Client: The target is a GNAT family N-acetyltransferase: MMEILQGNNKFYVGNEASPDAEITFQPSGDAIVIDHTYTDPKLRGQGIAKQLVERAVDYAREHNLKIVPLCPYARVVMERDPEMQSLIK

The starting binder is a nanobody: EVQLVESGGGLVKPGGSLRLSCAASGFTFSDRYMAWFRQAPGKEREFVSAIYDDGKTVYADSVKGRFTISRDNAKNSLYLQMNSLRAEDTAVYYCAALLPGSYYFGRDGGAVWGQGTLVTVSS

The two are predicted to dock like this:
Amino acid sequence: MMEILQGNNKFYVGNEASPDAEITFQPSGDAIVIDHTYTDPKLRGQGIAKQLVERAVDYAREHNLKIVPLCPYARVVMERDPEMQSLIK
Amino acid sequence: EVQLVESGGGLVKPGGSLRLSCAASGFTFSDRYMAWFRQAPGKEREFVSAIYDDGKTVYADSVKGRFTISRDNAKNSLYLQMNSLRAEDTAVYYCAALLPGSYYFGRDGGAVWGQGTLVTVSS
């Protein structure tokens, strides 16, 4: 079981400085701008990358924020799910 | 060689307009998410606007209604029309091309950035 941890403007798996997987974002007014996702090839499987996007969406929802998905993977995941799509700015 | 070169910055009075351009080379322009960021002295770089590969656009609240992002895929160029400029819009403006995420399992995924063009809004 891989645990997703919260860092400064990111969520990650493993070591914060050199994570095995992460999603990063920047605050921008009423939104967060998701600008990067990474998953180490050894963790390859659809679960962790999508879980990171879900965690970022939960964060945005918790704080009444919208999302600008500049990462193509995050954009695809969010656009395919009506609940996540409602948060796209 | 991958390059983004911004131009069109300058000195303008409040209420004025400028049009920024970003010429891209060395990569397939039409399939990239393109964005403008800006950095004022002593502040962190902040998001301004983006245009996706399908032409959809998004704006930071501080510029919405005043700035218009556009792209010309035939000319490999990104534009930012800035109207109703304010003193707080003074910054170095950077063009960025965001790399696709799926070869993306490398830690060096990210964006290509230009060197920036200075916009000064002052009386």
């Amino acid at each position: 079981m891989m645990e997703i941890l919260q860092g400064n403007n990111k969520f990650y798996v493993g070591n914060e400085a050199s994570p095995d997987a992460e999603i990063t974002f920047q605050p921008s007014g009423d939104a967060i701008v998701i600008d990067h996702t990474y998953t180490d090839p050894k963790l390859r499987g659809q679960g962790i990358a999508k879980q990171l996007v879900e965690r970022a969406v939960d964060y945005a929802r918790e704080h009444n924020l919208k999302i600008v998905p500049l990462c193509p993977y995050a954009r695809v995941v969010m656009e395919r799910d009506p609940e996540m799509q409602s948060l796209i700015k | 060689e991958v390059q983004l070169v911004e131009s069109g910055g300058g000195l303008v009075k409040p209420g004025g307009s400028l049009r920024l351009s970003c010429a891209a080379s060395g990569f397939t322009f039409s399939d990239r998410y393109m964005a403008w960021f800006r950095q004022a002295p002593g502040k962190e770089r902040e998001f301004v606007s983006a245009i996706y590969d399908d032409g959809k656009t998004v704006y930071a609240d501080s510029v919405k209604g005043r700035f218009t992002i556009s792209r010309d895929n035939a000319k490999n160029s990104l534009y930012l029309q800035m109207n109703s400029l304010r003193a707080e819009d003074t910054a170095v403006y950077y063009c960025a091309a965001l790399l696709p995420g799926s070869y993306y399992f490398g830690r060096d995924g990210g964006a290509v950035w230009g060197q920036g063009t200075l916009v000064t809004v002052s009386s």

Where do they meet?

Consultant: Structures and outcomes here are computed, with binding changes judged by a prediction model's score rather than by experiment. Numbering is sequential along each chain, not by an antibody scheme.

Binder Y33, F37, F47, Y52 and L98 surround the target's loop residue L70. Nearby, binder D53 and D54 form salt bridges with target R75, on a helix, while R107 in the binder's CDR3 reaches target S18, P19 and Y38.

Client: The first round is Y to D at position 52. What happens?

Consultant: It is far inferior to the start by the score. In CDR2, Y52 lies against target P69, L70 and R75 and hydrogen-bonds to the P69 backbone. With aspartate, no reliable binding arrangement emerges, perhaps because a short, charged group cannot cover that largely nonpolar surface.

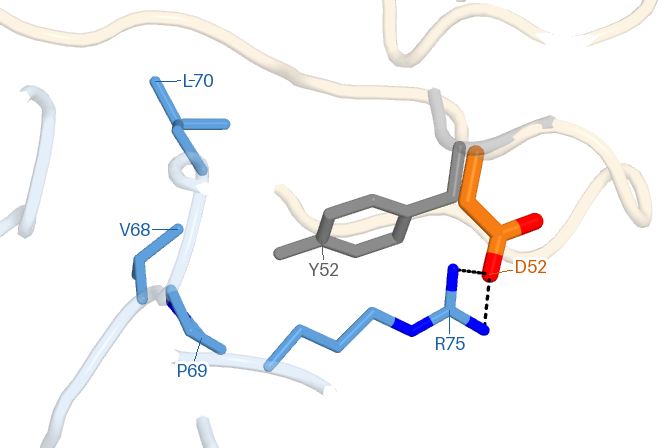
Y to D at position 52 beside target P69, L70 and R75, with the old side chain gray, the new one orange and target residues blue. These views use one predicted model apiece and draw its polar contacts as dashes; the discussion ignores those that don't recur across predictions.

Client: What about Y to R at position 33?

Consultant: That is predicted to be severely damaging. This CDR1 tyrosine rests on target L70, C71, P72 and R75, whereas the variant cannot be placed with confidence. Losing the ring and bringing positive charge near R75 are both plausible causes.

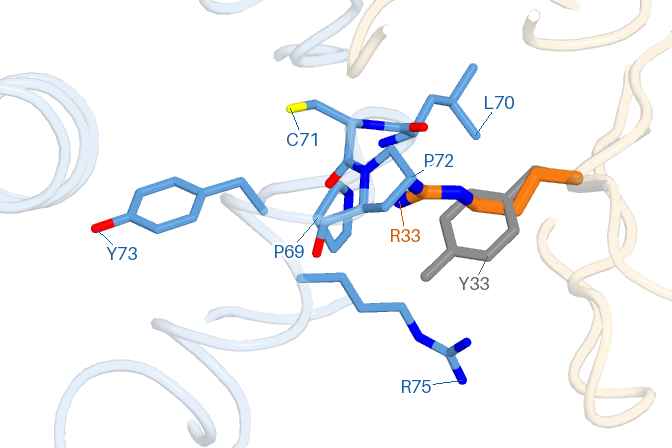
Y to R at position 33, overlaid on the earlier pose, near target L70, C71, P72 and R75.

Client: And Y to W at position 59, with F to L at position 105?

Consultant: The pair is predicted to be tolerated, without gain, so the start remains the running best. Either ring at binder position 59 only grazes target K89. Binder F105 brushes target Y38, T39, P41 and R44, while leucine makes no lasting contact, so apparently little is lost.

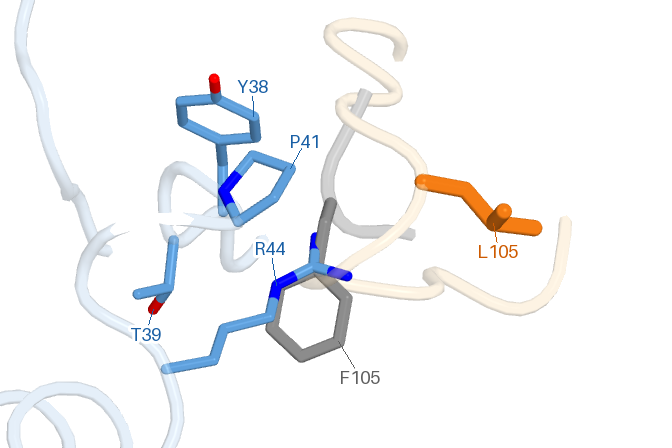
F to L at position 105, with target Y38, T39, P41 and R44.

Client: Next is Y to E at position 52, with G to Q at position 109.

Consultant: By the score, this is far inferior. The tyrosine's packing is given up, binder G109 only skims target H36 beforehand, and the variant's placement is uncertain. The first round makes position 52 the likelier cause, but the edits are not separated.

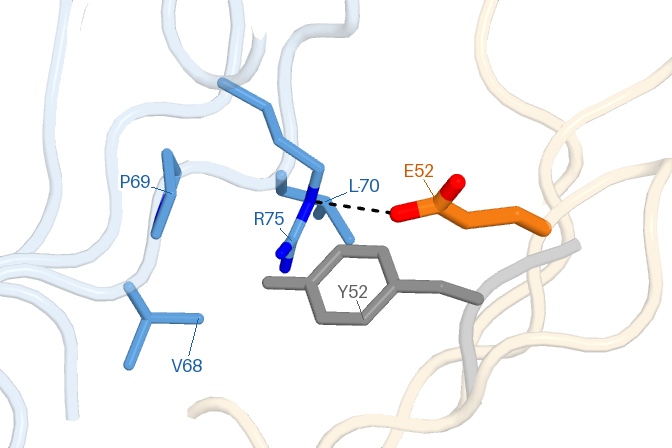
Y to E at position 52, with target V68, P69, L70 and R75.

Client: How about D to T at position 54, with Y to W at position 104?

Consultant: Together they are predicted to be very damaging. Threonine loses the salt bridge to target R75, and binder Y52 loses its hold on target P69. The CDR3 tryptophan replaces a tyrosine with no stable contact and only brushes target T39 and R44. The lost bridge may matter, though neither edit can be blamed alone.

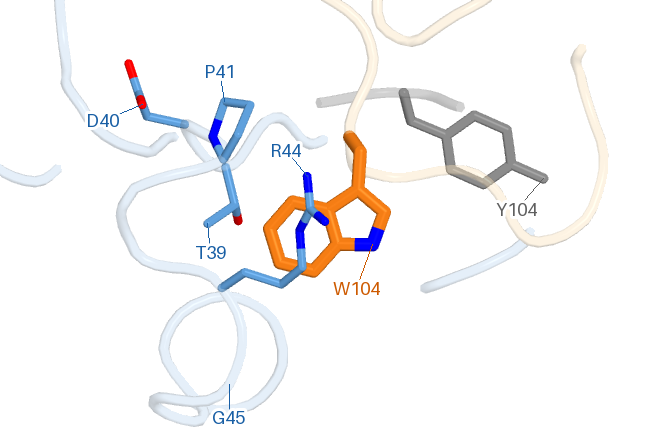
Y to W at position 104, near target T39, P41 and R44.

Client: What of V to W at position 58, with Y to G at position 59?

Consultant: The result is far inferior by the score. Binder V58 fits against target V68 and K89, with binder Y59 at the margin, and the variant finds no dependable pose. Tryptophan might crowd the site, or glycine might loosen the binder's strand.

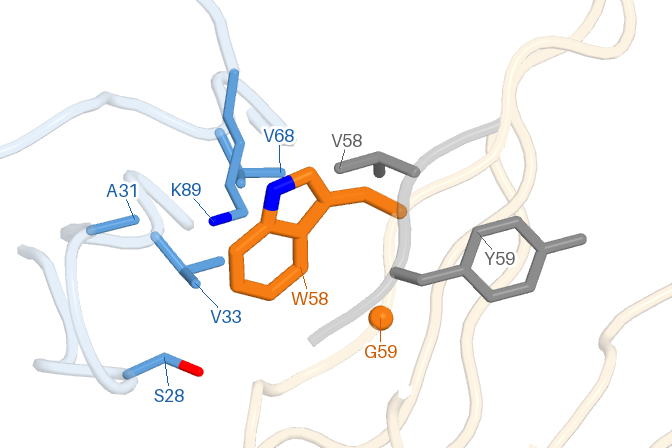
V to W at position 58 and Y to G at position 59, near target V33, V68 and K89.

Client: And Y to H at position 33, with Y to D at position 52?

Consultant: This is predicted to be heavily damaging. Both tyrosines over target L70 and R75 are replaced, and the complex becomes uncertain. The aspartate does that by itself, so the round says little about histidine.

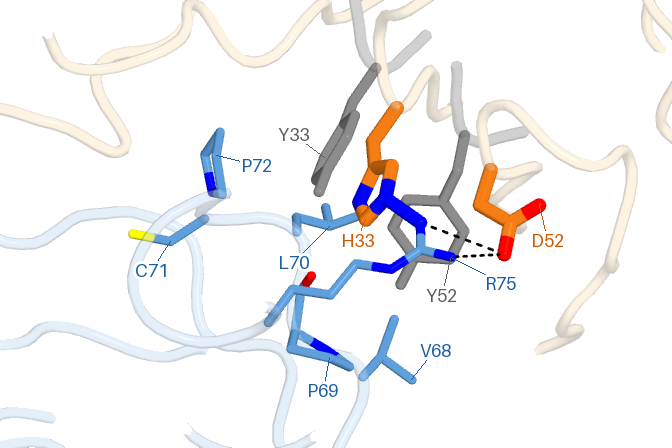
Y to H at position 33 and Y to D at position 52, with target P69, L70, P72 and R75.

Client: What does D to Y at position 53 do?

Consultant: It leaves the design far inferior by the score. The aspartate pairs with target R75, while tyrosine finds no steady partner. As a single edit, this suggests that the charge pairing matters and aromatic bulk cannot replace it.

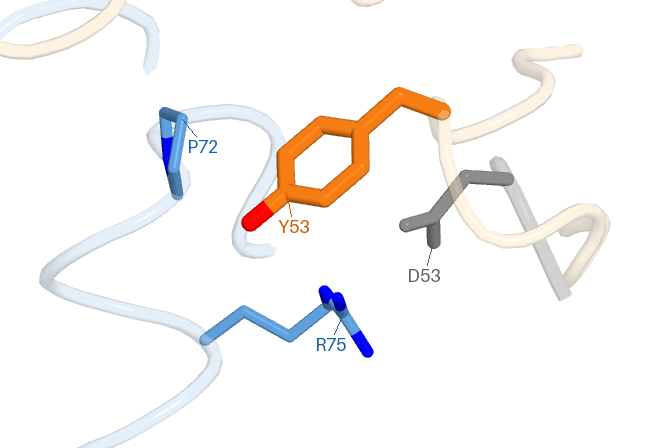
D to Y at position 53, with target P72 and R75.

Client: Then Y to D at position 52, with R to Y at position 107?

Consultant: The combination is predicted to be strongly damaging. Binder Y52's contacts are given up, along with the arginine that hydrogen-bonds to the target's P19 backbone, and no trustworthy pose results. The aspartate could account for all of it, leaving the new tyrosine's effect unknown.

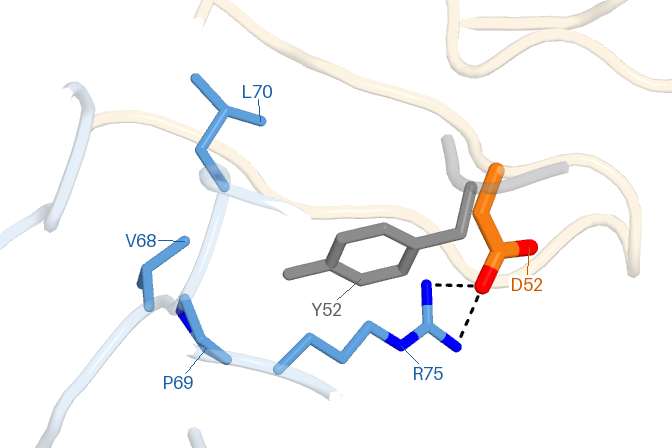
Y to D at position 52, beside target V68, P69, L70 and R75.

Client: How does G to V at position 106 fare?

Consultant: It is about level by the score and is not kept. Glycine grazes target Y38, and valine also grazes H36. Binder Y104, F105 and R107 gain contacts with target T39, R44 and Y38 respectively, while binder Y52 stops packing against target P69. Added contacts need not improve a prediction.

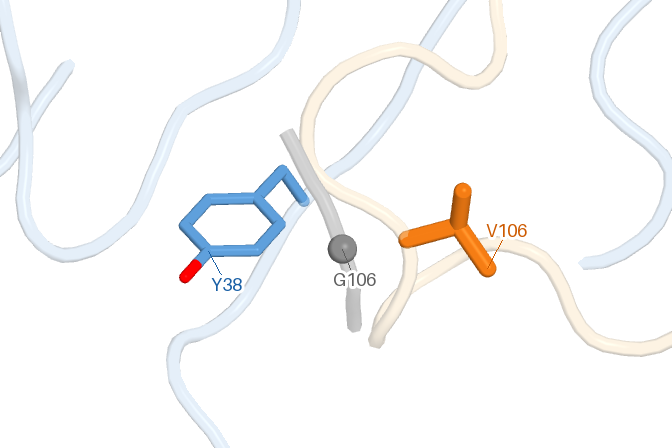
G to V at position 106, with target Y38.

Client: And Y to L at position 52?

Consultant: Leucine is far inferior by the score. The tyrosine's fit over target P69, L70 and R75 gives way to an unresolved pose. Since leucine fares as badly as the acids, hydrophobicity alone seems insufficient, and the ring's shape, reach or hydroxyl probably matters.

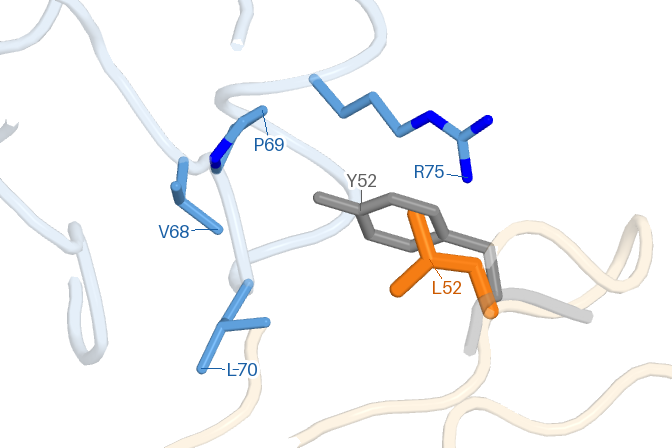
Y to L at position 52, with target V68, P69, L70 and R75.

Client: What about L to M at position 98?

Consultant: Methionine is predicted to be advantageous, and this becomes the running best. The CDR3 residue keeps leucine's contact with target L70 and adds one with D35, on a target strand. A longer, unbranched side chain may span the two more easily.

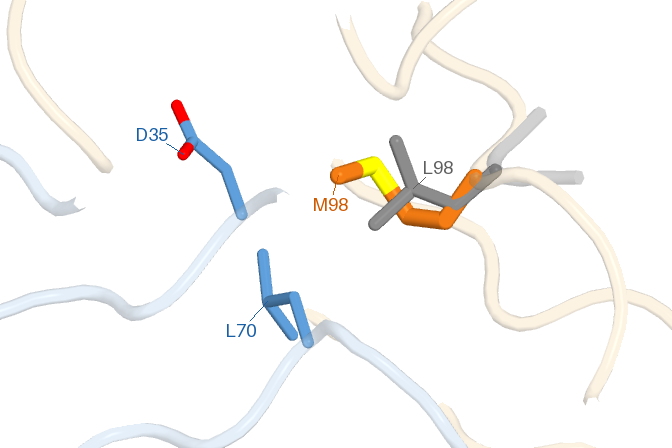
L to M at position 98, with target D35 and L70.

Client: On that design, what of Y to K at position 104, with R to T at position 107?

Consultant: The pair is superior by the score, and both edits carry forward. Beforehand, binder Y104 leans on target T39, and binder R107 touches target Y38 and bonds to the P19 backbone. Neither replacement holds a steady contact, so the contacts do not explain the gain.

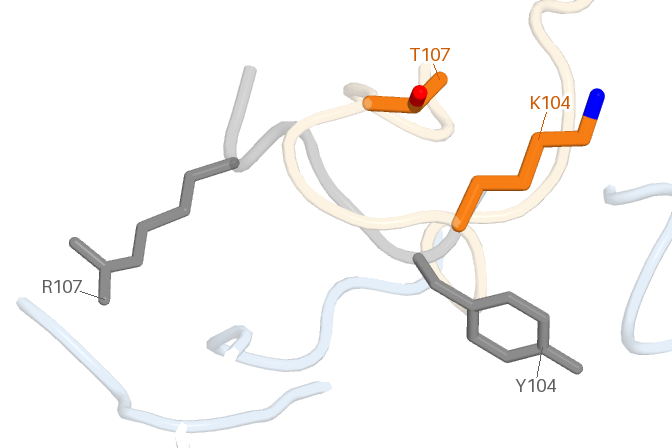
Y to K at position 104 and R to T at position 107, with the old binder overlaid on the new pose and no target residue close enough to draw.

Client: Next, G to H at position 110?

Consultant: It is predicted to be tolerated but no better, so the running best stands. Glycine's backbone hydrogen bond to target H36 gives way to glancing contact with D35 and H36. Binder T107 and D108 gain contacts, while binder Y52 loses its bond to target P69 and its packing against L70. These shifts may offset each other.

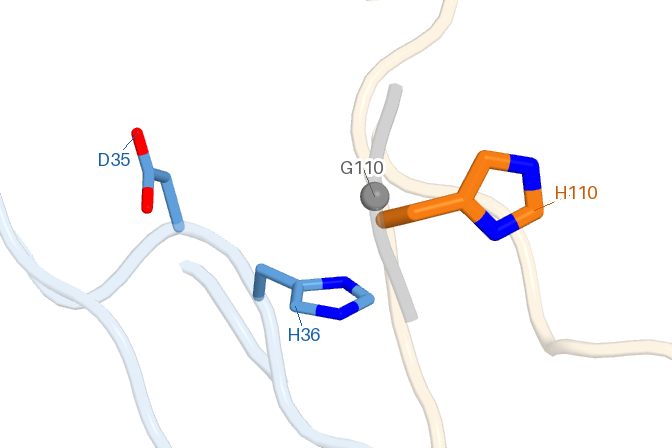
G to H at position 110, with target D35 and H36.

Client: And S to D at position 102?

Consultant: The score is essentially unchanged, and the edit is dropped. Serine has no regular partner, whereas aspartate forms a salt bridge with target R44. The cost of stripping water from both charges may cancel their attraction.

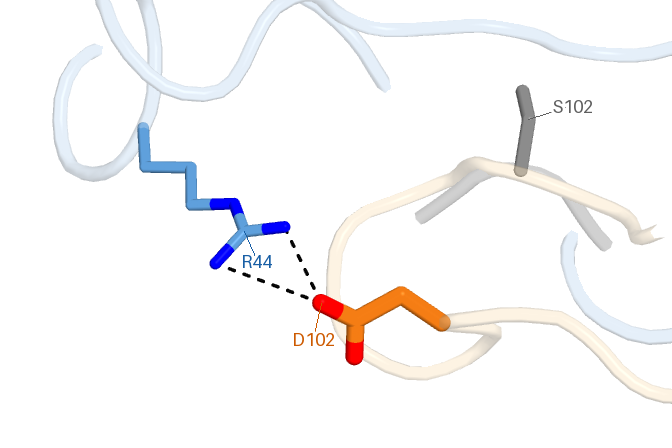
S to D at position 102 near target R44, with the old binder overlaid on the new pose.

Client: What about S to G at position 102, with T to R at position 107?

Consultant: This is predicted to be advantageous and becomes the running best. Neither old residue engages the target steadily. Glycine now makes backbone hydrogen bonds with the target strand at T37 and T39. The restored arginine forms a salt bridge with target E22, bonds to the A17 backbone and lies against P19 and Y38.

Binder P100 also gains a backbone bond with target Y73, and binder Y103 settles against target T39 and R44. Glycine's flexibility may let CDR3 fit along the strand, but neither edit can take sole credit.

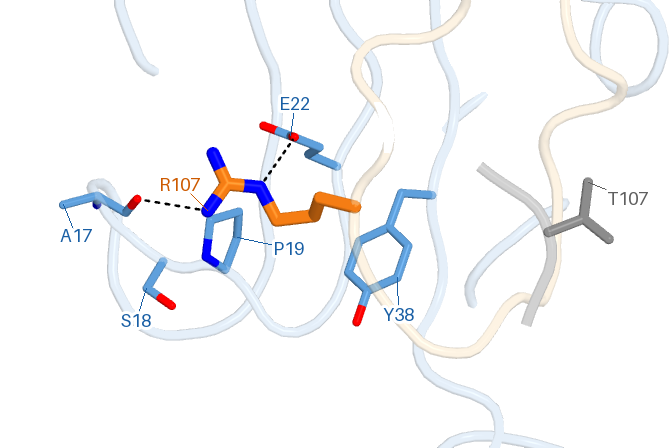
T to R at position 107 near target A17, P19, E22 and Y38, with the old binder overlaid on the new pose.

Client: Which design is best overall?

Consultant: That one, which is far superior to the start by the score and has a confidently predicted interface. It carries M98, G102 and K104, with position 107 back to arginine: EVQLVESGGGLVKPGGSLRLSCAASGFTFSDRYMAWFRQAPGKEREFVSAIYDDGKTVYADSVKGRFTISRDNAKNSLYLQMNSLRAEDTAVYYCAAMLPGGYKFGRDGGAVWGQGTLVTVSS

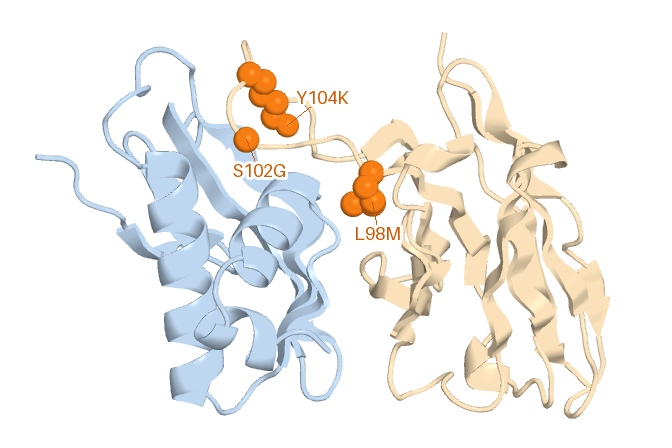
The final complex, with the target pale blue, the binder pale orange and side chains that differ from the start as orange spheres.

Client: So what does this target want from a binder?

Consultant: The predictions favor tyrosines at binder positions 33 and 52 over target L70 and R75, with F37, F47 and a flexible M98 completing the nonpolar surround. They favor aspartate facing R75 at binder position 53, and probably 54, and a compact valine at 58, although the evidence for those last two comes from paired edits.

In CDR3, they favor G102, K104 and R107 in combination. In the final model, the first two pair with the target's backbone at T37 and T39, K104 also bonds to target H36, and R107 reaches target E22.

They argue against acids or leucine at binder position 52, arginine at 33 and tyrosine at 53, and against assuming that an extra contact or salt bridge will improve predicted binding.